A binder for this site on thiamine diphosphokinase from Bacillota faces a problem of mixed chemistry. Aliphatic and aromatic side chains lie among lysines, glutamates and stretches of loop backbone, and any polar group that a partner covers gives up water and needs compensation. The binder here is a nanobody, mutated in rounds, each starting from the best design so far, called the template. All structures and binding outcomes described are computed predictions, not measurements.

The target sequence is: MNIIIFTNGTYQDMAFYQQYIAKTPVDYIICADGGANYARELKLKPDLILGDMDSINEETKAFYRETTFLSFPTQKDETDTELAIAYAIKNNATKVTILGGLGSRMDHSLANIYLLKRLLDENIEAEIVNEKNVIRLIGNKATFEFPVGTIISLLPIGGDVEELTISGFEYPINNGKMTMNNPYGVSNVTNQAKQVIDFKKGMLLMILPKD

The starting nanobody is: EVQLLESGGGLVQPGGSLRLSCAASGFTFSNFAMSWVRQAPGKGPEWVSGISGNGRHTYYADSVQGRFTISRDNSKNTLYLQMNSLRAEDTAVYYCARDLFFPDSSSKYGHFFDSRGQGTLVTVSS

The two are predicted to dock like this:
């Protein structure tokens, strides 16, 4: 099941999200709290709205009166994004895309990036997407078929990455080490039809930026 | 329309075993977490066990942990509850339910059941 989660962060260009949704296979739409306001602006029909509902405006609540709402306390240990991810894991997600997960508050954005680890541990394909970024985590190996000339940054997260090999890039690595204090994987470029990333220890943050 | 049909209930002696089944239709079964809920005479409903849509995660109430096993067969749209070492306290009507959300070991938020069947009676008596 391909799931999109609308969160209550920053949406700067609604035309981008309209086009993204039109070309993306989607089986299930979850809105975390105020994320429902943005789904309404896109004229989407979410399957589930969850959270404390304090950021959802009254027009949106009325528009979605027949949608399933899961209300949670405002003061709770989990964020609404964490609850949406827990739902996705328990309900047979195979891919999860998080929209609105990035904003001006870097502490919130980093926390959402760390939540990708929950999906990675469940072998669920997961990404955070906004107008300028696609963000993924890589556990120990992955193969991609990005077009030649794609900009991809690879950064260690949670520790150093050891026995790292990357191929299909302009700046390849052969059994190297990438440390958090020397993250030289920023702004690499694909130069072959197939890219391979393989490492024994650590975790990589993969970012596809758009200028 | 969501339809859930429980079966396999009956009379059993203490220490005995019983297997409940739930046939599901009217929705994509594998996309949803499922739960067993029971209701003893004169008492409110009690959540018993839950299972994730793909079957990889199972959860149990403390009262049944180690005695009951939940499972599902997504190719047959069927949910199961294997009940072993039955006690008189397990006497109840057992309901199969579609559970929109269940936290792992936490009961802080409860369960969100949008559908359940008619139930099957389990009686544990000497």
């Amino acid at each position: 099941m391909n799931i999109i989660i609308f969160t209550n962060g920053t949406y700067q260009d609604m035309a981008f999200y309209q086009q993204y949704i039109a070309k993306t296979p989607v089986d299930y739409i979850i809105c975390a709290d105020g994320g429902a306001n943005y789904a309404r602006e896109l004229k989407l029909k979410p399957d589930l709205i969850l959270g404390d509902m304090d950021s959802i405006n009254e027009e949106t609540k009325a528009f979605y009166r027949e949608t399933t709402f899961l209300s949670f306390p405002t003061q709770k240990d989990e964020t609404d994004t964490e609850l949406a991810i827990a739902y996705a894991i328990k309900n047979n997600a195979t891919k999860v895309t998080i929209l609105g997960g990035l904003g001006s508050r870097m502490d919130h954005s980093l926390a959402n990036i760390y939540l990708l680890k929950r999906l990675l541990d469940e072998n669920i394909e997961a990404e955070i997407v906004n107008e300028k970024n696609v963000i993924r985590l890589i556990g120990n190996k992955a193969t991609f078929e990005f077009p030649v000339g794609t900009i991809i940054s690879l950064l260690p997260i949670g520790g150093d990455v050891e026995e790292l090999t990357i191929s299909g890039f302009e700046y390849p690595i052969n059994n190297g080490k990438m440390t958090m204090n020397n993250p030289y994987g920023v702004s690499n470029v694909t130069n072959q039809a197939k890219q391979v990333i393989d490492f024994k220890k650590g975790m990589l943050l993969m970012i596809l930026p758009k200028d | 329309e969501v339809q859930l049909l429980e079966s396999g209930g009956g009379l059993v002696q203490p220490g005995g075993s019983l297997r409940l089944s739930c046939a599901a239709s009217g929705f994509t079964f594998s996309n949803f977490a499922m739960s067993w809920v029971r209701q003893a005479p004169g008492k409110g409903p009690e959540w018993v066990s839950g299972i994730s849509g793909n079957g990889r995660h199972t959860y149990y109430a403390d009262s049944v942990q180690g005695r009951f096993t939940i499972s599902r067969d997504n190719s047959k749209n069927t949910l199961y509850l294997q009940m072993n070492s039955l006690r008189a306290e397990d006497t109840a009507v057992y309901y199969c339910a579609r559970d929109l959300f269940f936290p792992d070991s936490s009961s802080k938020y409860g369960h969100f059941f949008d559908s359940r069947g008619q139930g099957t009676l389990v009686t544990v008596s000497s």

Residues are numbered sequentially along each chain, not by an antibody scheme.

Round 1 makes Phe32Tyr in the nanobody's first binding loop, CDR1, with Phe101Val and Pro103Val in CDR3. The starting design has no reliable placement on the target, so the old residues have no assignable partners. The combination is predicted to be damaging. The variant cannot be placed either, which leaves the cause unknown, and the starting design remains the template.

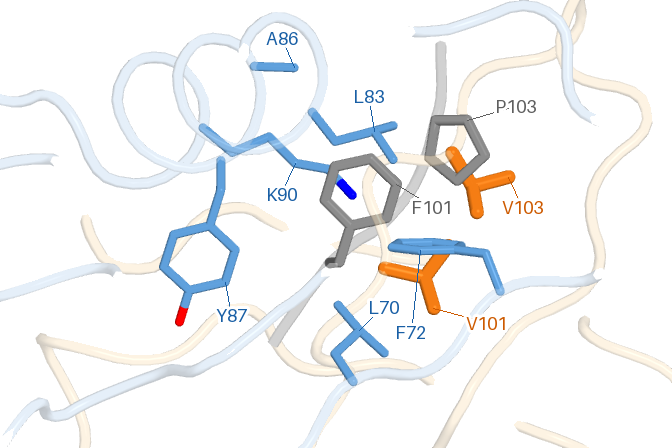
Phe101Val and Pro103Val near target Leu70, Phe72, Leu83 and Tyr87, with old side chains in gray, new ones in orange and target residues in blue. These views use one predicted model apiece and draw its polar contacts as dashes; the text counts only contacts that most of the models share.

Round 2 tries Leu100Phe, exchanging a branched CDR3 side chain with no defined contacts for an aromatic ring. This too is predicted to be damaging and is dropped. No convincing binding mode emerges to explain why.

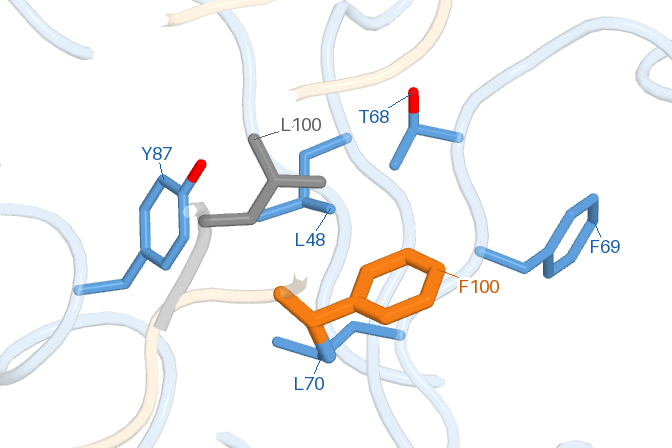
Leu100Phe beside target Leu48, Thr68, Leu70 and Tyr87.

Round 3 introduces Phe101Trp, Ser106Asn and Ser107Tyr at CDR3 positions likewise without defined partners. The set is predicted to be advantageous and becomes the template. The nanobody now has a definite placement, with Trp101 against target Leu70, Phe72, Leu83 and Ala86, a nonpolar patch where a loop meets a helix. Tyr107 lies against target Glu78 and Leu83 and hydrogen-bonds to Arg118, while Asn106 only grazes target Glu78. The larger aromatic surfaces probably anchor CDR3, although no single mutation can be given the credit.

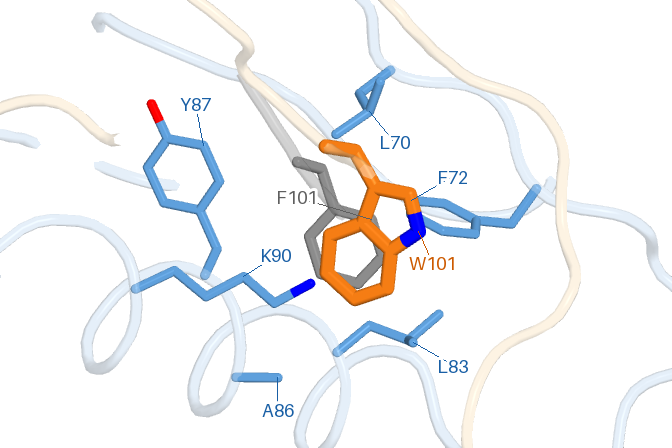
Phe101Trp among target Leu70, Phe72, Leu83 and Ala86.

Round 4 makes Arg56Lys in CDR2, where the arginine forms a salt bridge with target Glu122 and a hydrogen bond to its backbone. The mutation is predicted to be tolerated, with no real change, and the template stands. The lysine holds no lasting contact, suggesting that the arginine's interactions contribute little, as is common for charge pairs that compete with water.

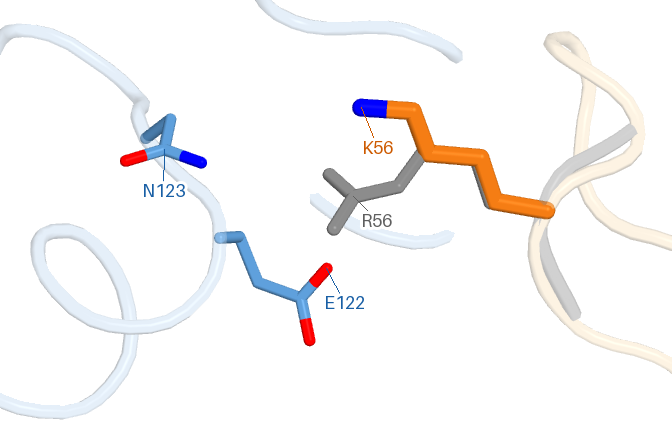
Arg56Lys with target Glu122 and Asn123.

Round 5 combines Ser30Glu and Asn31Asp in CDR1 with Asp104Pro in CDR3. The Ser30 backbone hydrogen-bonds to target Asn92, Asn31 rests on target Met1, and Asp104 forms a salt bridge with target Lys90. Together the mutations are predicted to be damaging, and they are discarded. The variant has no dependable placement. Losing the partner for target Lys90 is a plausible cause, but the added negative charge in CDR1 could also matter.

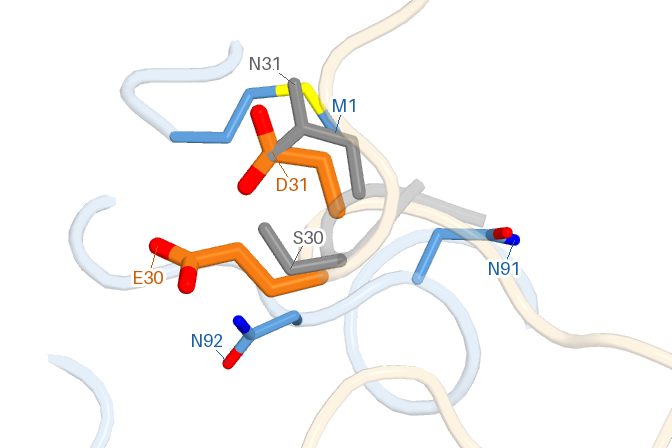
Asn31Asp and Ser30Glu near target Met1, Asn91 and Asn92.

Round 6 brings Asn31Val and Ala33Trp to CDR1 and Gly53Tyr to CDR2. Asn31 touches target Met1, the Ala33 backbone hydrogen-bonds to target Asn91, and Gly53 bonds backbone to backbone with target Lys90. The set is predicted to be severely damaging and is rejected. No clear complex survives. Backbone hydrogen bonds require close approach, which large rings in place of alanine and glycine may prevent.

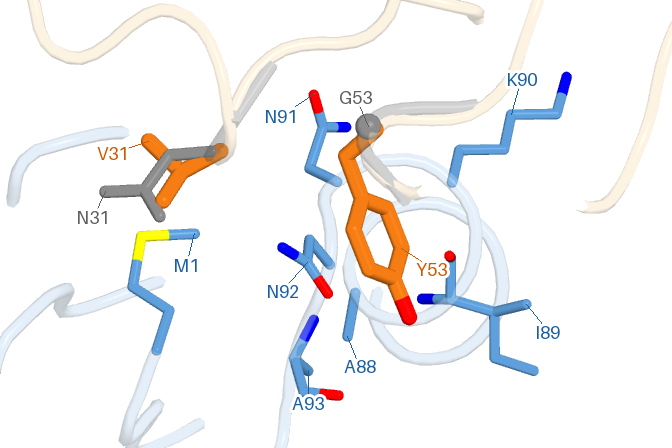
Gly53Tyr and Asn31Val, laid onto the earlier design's pose, with target Met1, Lys90, Asn91 and Asn92.

Round 7 tests Tyr109Arg alone. This CDR3 tyrosine lies against target Phe72, Pro73 and Lys76 and hydrogen-bonds to Glu78 in the same target loop. Arginine is predicted to be damaging, so tyrosine stays. The placement becomes uncertain. Although arginine might pair with the glutamate, it probably replaces the ring's packing poorly and brings positive charge close to a lysine.

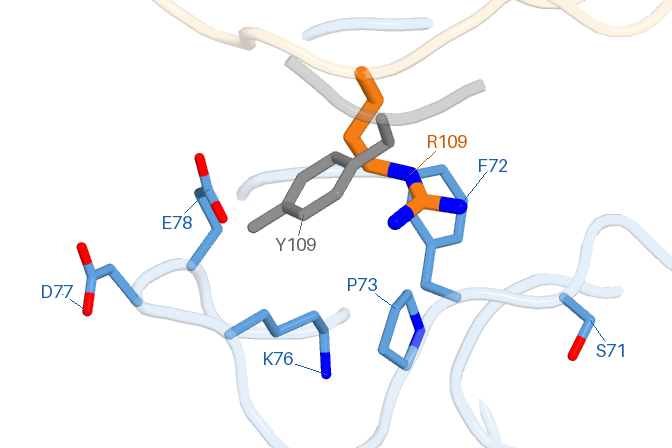
Tyr109Arg beside target Phe72, Pro73, Lys76 and Glu78.

Round 8 adds a hydroxyl through Phe112Tyr, at a CDR3 position with no persistent target contact. The prediction is that it is tolerated, without gain, and it is not kept. The tyrosine reaches target Thr68 and Leu70, but this extra packing seems to be worth little.

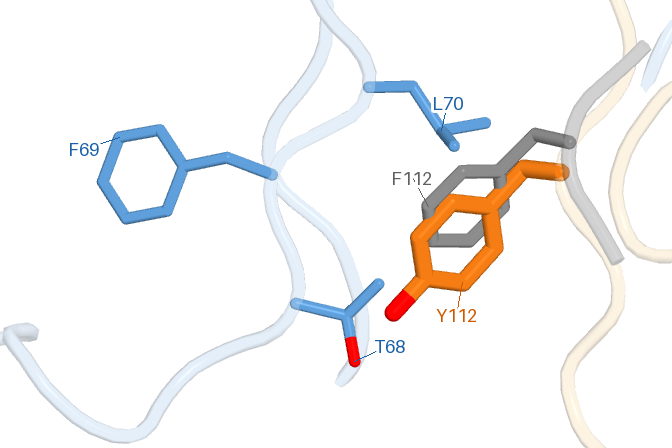
Phe112Tyr with target Thr68, Phe69 and Leu70.

Round 9 joins Asn31Tyr, Tyr107Asp and Phe112Ser. Asn31 meets target Met1, Tyr107 engages target Glu78, Leu83 and Arg118, and Phe112 has no regular partner. The trio is predicted to be tolerated, leaving the template as it is. Tyr31 lies against target Met1 and Asp27, Ser112 brushes target Leu70, and Asp107 holds on to nothing. Either Tyr107 matters less than its contacts suggest, or the other mutations offset its loss.

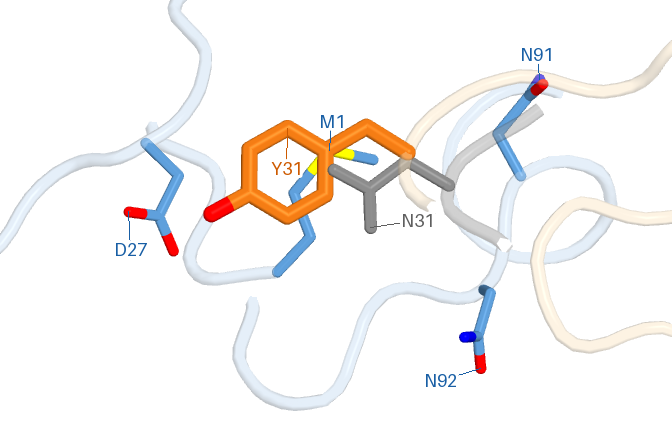
Asn31Tyr near target Met1, Asp27, Asn91 and Asn92.

Round 10 makes His111Asn at a CDR3 residue that has no sustained contact with the target. It is predicted to be tolerated but neutral, and is not carried forward. Nanobody Leu100 now packs against target Leu70, while the asparagine stays as unengaged as the histidine, which may be why little changes.

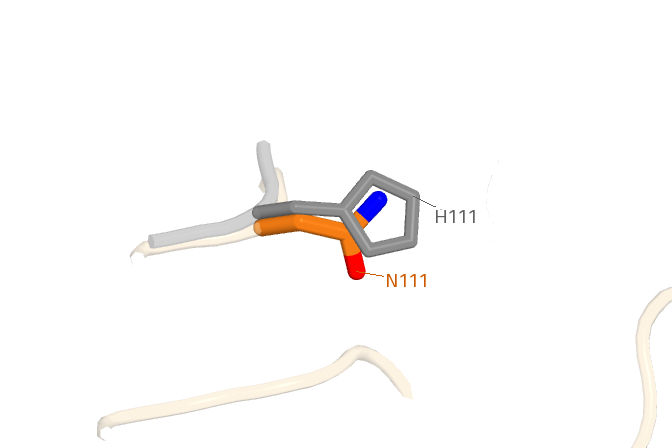
His111Asn, with no target residue near enough to be drawn.

Round 11 makes Asn31Thr, replacing the CDR1 side chain that rests on target Met1. The mutation is predicted to be strongly damaging, and asparagine is retained. The nanobody no longer settles into a clear position. Threonine's branching near the backbone might disturb the loop in this template, but the contact with methionine hardly explains so large an effect.

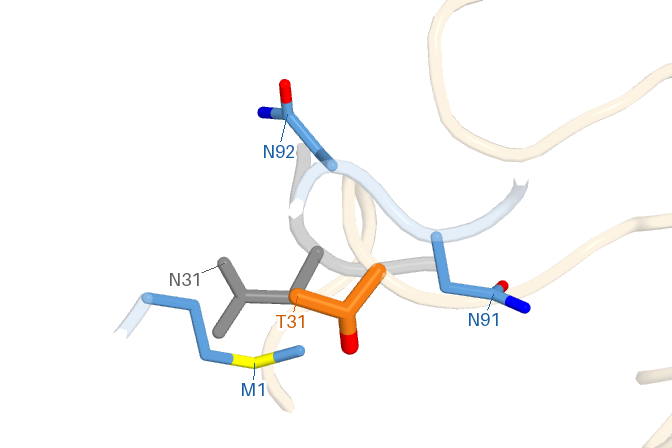
Asn31Thr beside target Met1, Asn91 and Asn92.

Round 12 combines Asn31Leu, Trp101Met and Phe102Tyr. Asn31 touches target Met1, Trp101 covers the nonpolar patch, and Phe102 both lies against target Lys90 and hydrogen-bonds to it through its own backbone. The result is predicted to be severely damaging and is set aside. There is no credible complex to inspect. A flexible methionine may be a poor substitute for the broad, rigid indole, though the other mutations could share the blame.

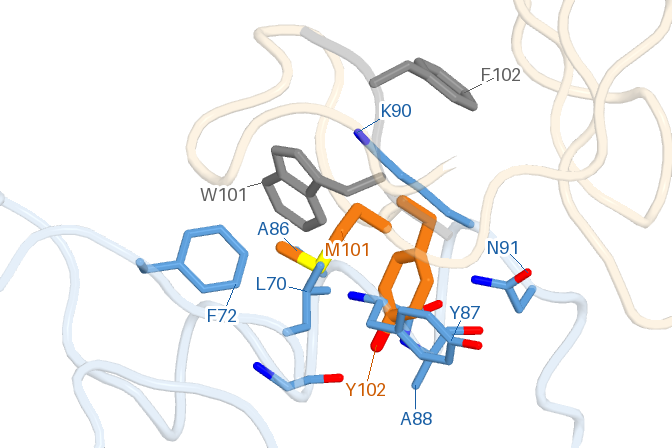
Trp101Met and Phe102Tyr, laid onto the earlier design's pose, with target Leu70, Phe72, Tyr87 and Lys90.

Round 13 introduces Ala33Tyr, Leu100Glu and Tyr107Phe. The Ala33 backbone bonds to target Asn91, Leu100 skims target Thr68, Tyr87 and Asn91, and Tyr107 meets target Glu78 and Leu83 while bonding to Arg118. This set is also predicted to be strongly damaging, and the template holds. With the placement lost, possible causes include crowding at position 33, a charge at position 100 and the missing hydroxyl at position 107.

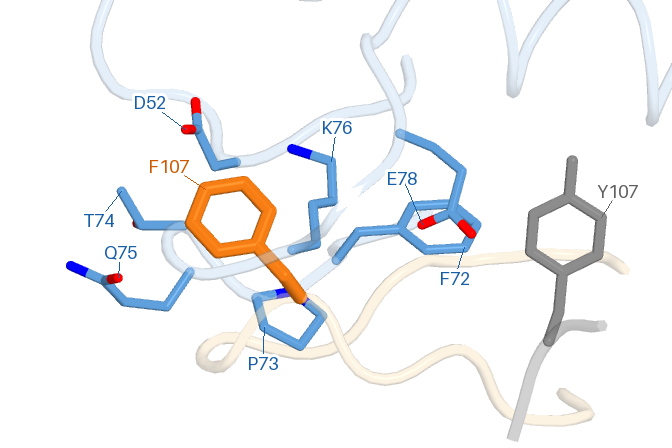
Tyr107Phe, laid onto the earlier design's pose, near target Phe72, Pro73, Lys76 and Glu78.

Round 14 tries Phe112Gln, putting a flexible amide in place of a ring without a steady partner. It is predicted to be advantageous and enters the template. Gln112 lies along target Leu70 and hydrogen-bonds to the backbone of target Ser71, while nanobody Leu100 gains packing against target Thr68. Since tyrosine also reaches this loop without benefit, the hydrogen bond is the likely difference, and serine may be too short to make it.

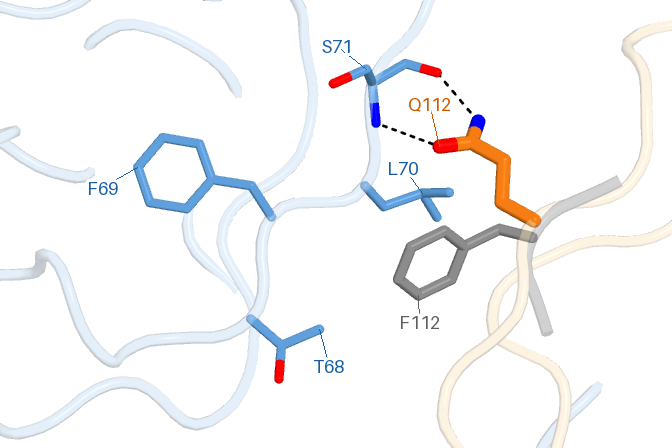
Phe112Gln with target Thr68, Phe69, Leu70 and Ser71.

Round 15 repeats Asn31Thr on the new template, where Asn31 still touches target Met1. Here it is predicted to be tolerated, with no net change, and is not adopted. Thr31 lightly touches target Tyr28 and Asn91. Nanobody Ser30 loses its bond to target Asn92, and Phe32 and Ala33 lose their packing against target Tyr28 and Lys90 respectively, while nanobody Arg98 gains a hydrogen bond to target Thr68. The contrast with round 11 suggests that a CDR3 secured by Gln112 can absorb a loosening of CDR1.

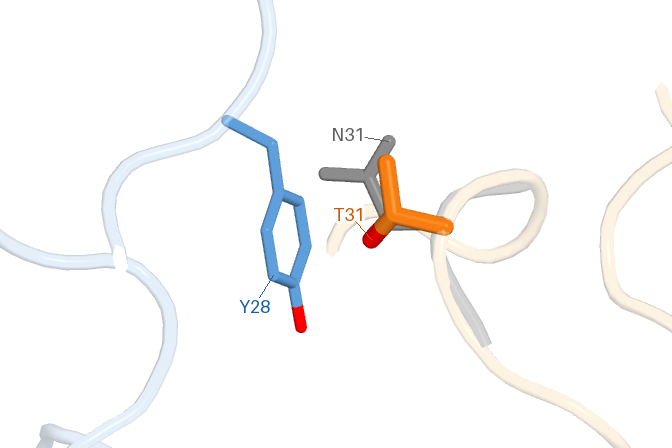
Asn31Thr near target Tyr28, with the old binder laid onto the new pose.

Round 16 makes Arg56Lys and Tyr59Asp in CDR2 and Gly110Pro in CDR3. In this template Arg56 hydrogen-bonds to the backbone of target Glu122, and the other residues have no stable contacts. The combination is predicted to be strongly advantageous and becomes the template. Lys56 forms a salt bridge with target Glu122, while Asp59 and Pro110 remain unengaged. Nanobody His57 gains packing against target Lys90, as Phe32, Ala33 and Leu100 lose theirs against target Tyr28, Lys90 and Thr68. These exchanges do not readily explain the size of the gain, and Arg56Lys alone is neutral on an earlier template. Proline may stiffen CDR3 in a useful shape, but its effect is not isolated.

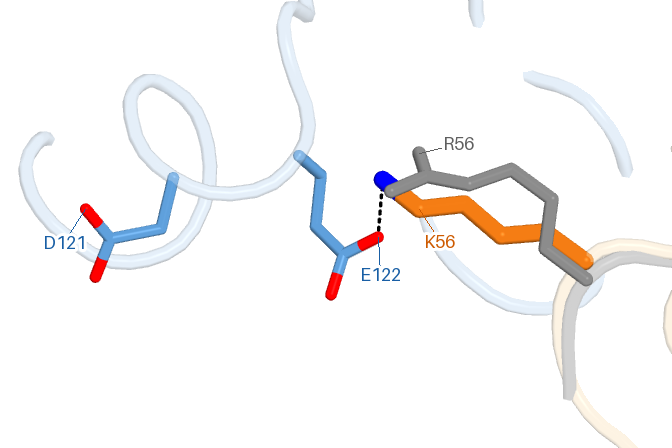
Arg56Lys with target Asp121 and Glu122.

Round 17 makes His111Tyr next to the new proline, where the histidine still lacks a lasting target contact. The mutation is predicted to be advantageous and is kept. Tyrosine has no steady contact either, but nanobody Ala33 and Leu100 regain their packing, Trp101 trades target Leu83 for Lys90, and nanobody His57 leaves that lysine. The benefit appears indirect, perhaps because the larger ring supports the loop in a way that histidine and asparagine do not.

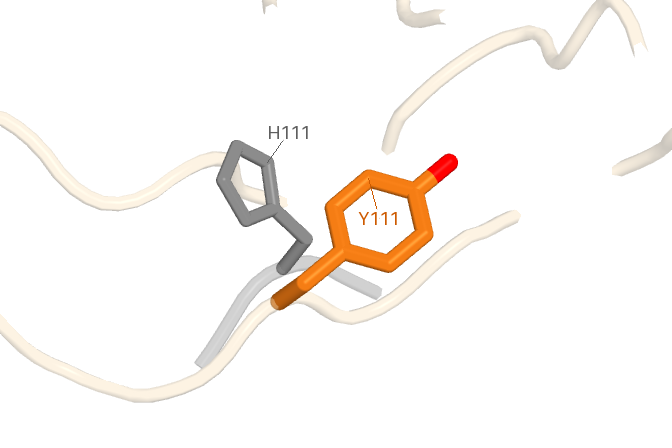
His111Tyr, with no target residue close enough to appear.

The best design overall carries Arg56Lys, Tyr59Asp, Phe101Trp, Ser106Asn, Ser107Tyr, Gly110Pro, His111Tyr and Phe112Gln. It is predicted to bind far better than the starting nanobody, through a confidently modelled interface.

Its sequence is: EVQLLESGGGLVQPGGSLRLSCAASGFTFSNFAMSWVRQAPGKGPEWVSGISGNGKHTDYADSVQGRFTISRDNSKNTLYLQMNSLRAEDTAVYYCARDLWFPDSNYKYPYQFDSRGQGTLVTVSS

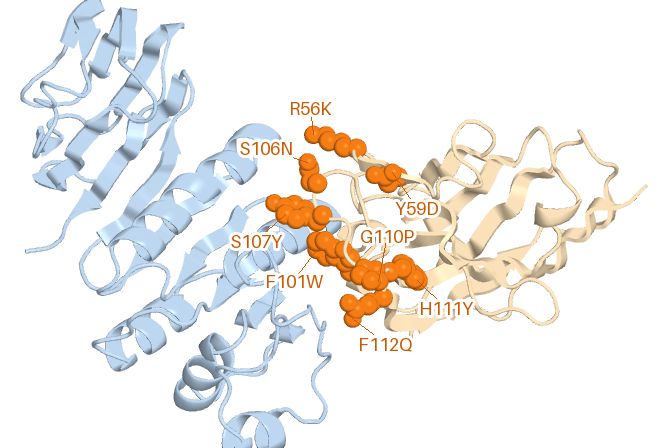
The whole complex, with the target in pale blue, the nanobody in pale orange and side chains that differ from the start as orange spheres.

For this target, the predictions favor a CDR3 that pairs aromatic surface with well-placed polar groups. Trp101 covers target Leu70, Phe72, Ala86, Tyr87 and Lys90. Tyr109 lies along the target loop from Phe72 to Glu78 and bonds to that glutamate, and Gln112 supplies an amide that reaches the backbone of target Ser71. Tyr107 bonds to target Glu82 and Arg118, although its loss is tolerated in one combination. Behind these contacts, tyrosine is favored at position 111, and Pro110 is favored as part of a set with Lys56 and Asp59.

The other focus is target Lys90, surrounded by nanobody Ala33, Ser52, Gly53 and Phe102 and paired with the negative charge of nanobody Asp104. Nearby, the CDR1 backbone bonds to target Asn91 and Asn92, while target Glu122 takes a hydrogen bond from nanobody His57, with no steady contact from Lys56. The predictions favor leaving this region intact, with small residues at nanobody positions 33 and 53, an acid at 104 and asparagine as the safe choice at 31. They argue directly against arginine at 109 and, from combined mutations only, against bulk at 33 and 53, charge at 100 and a smaller, nonaromatic side chain at 101.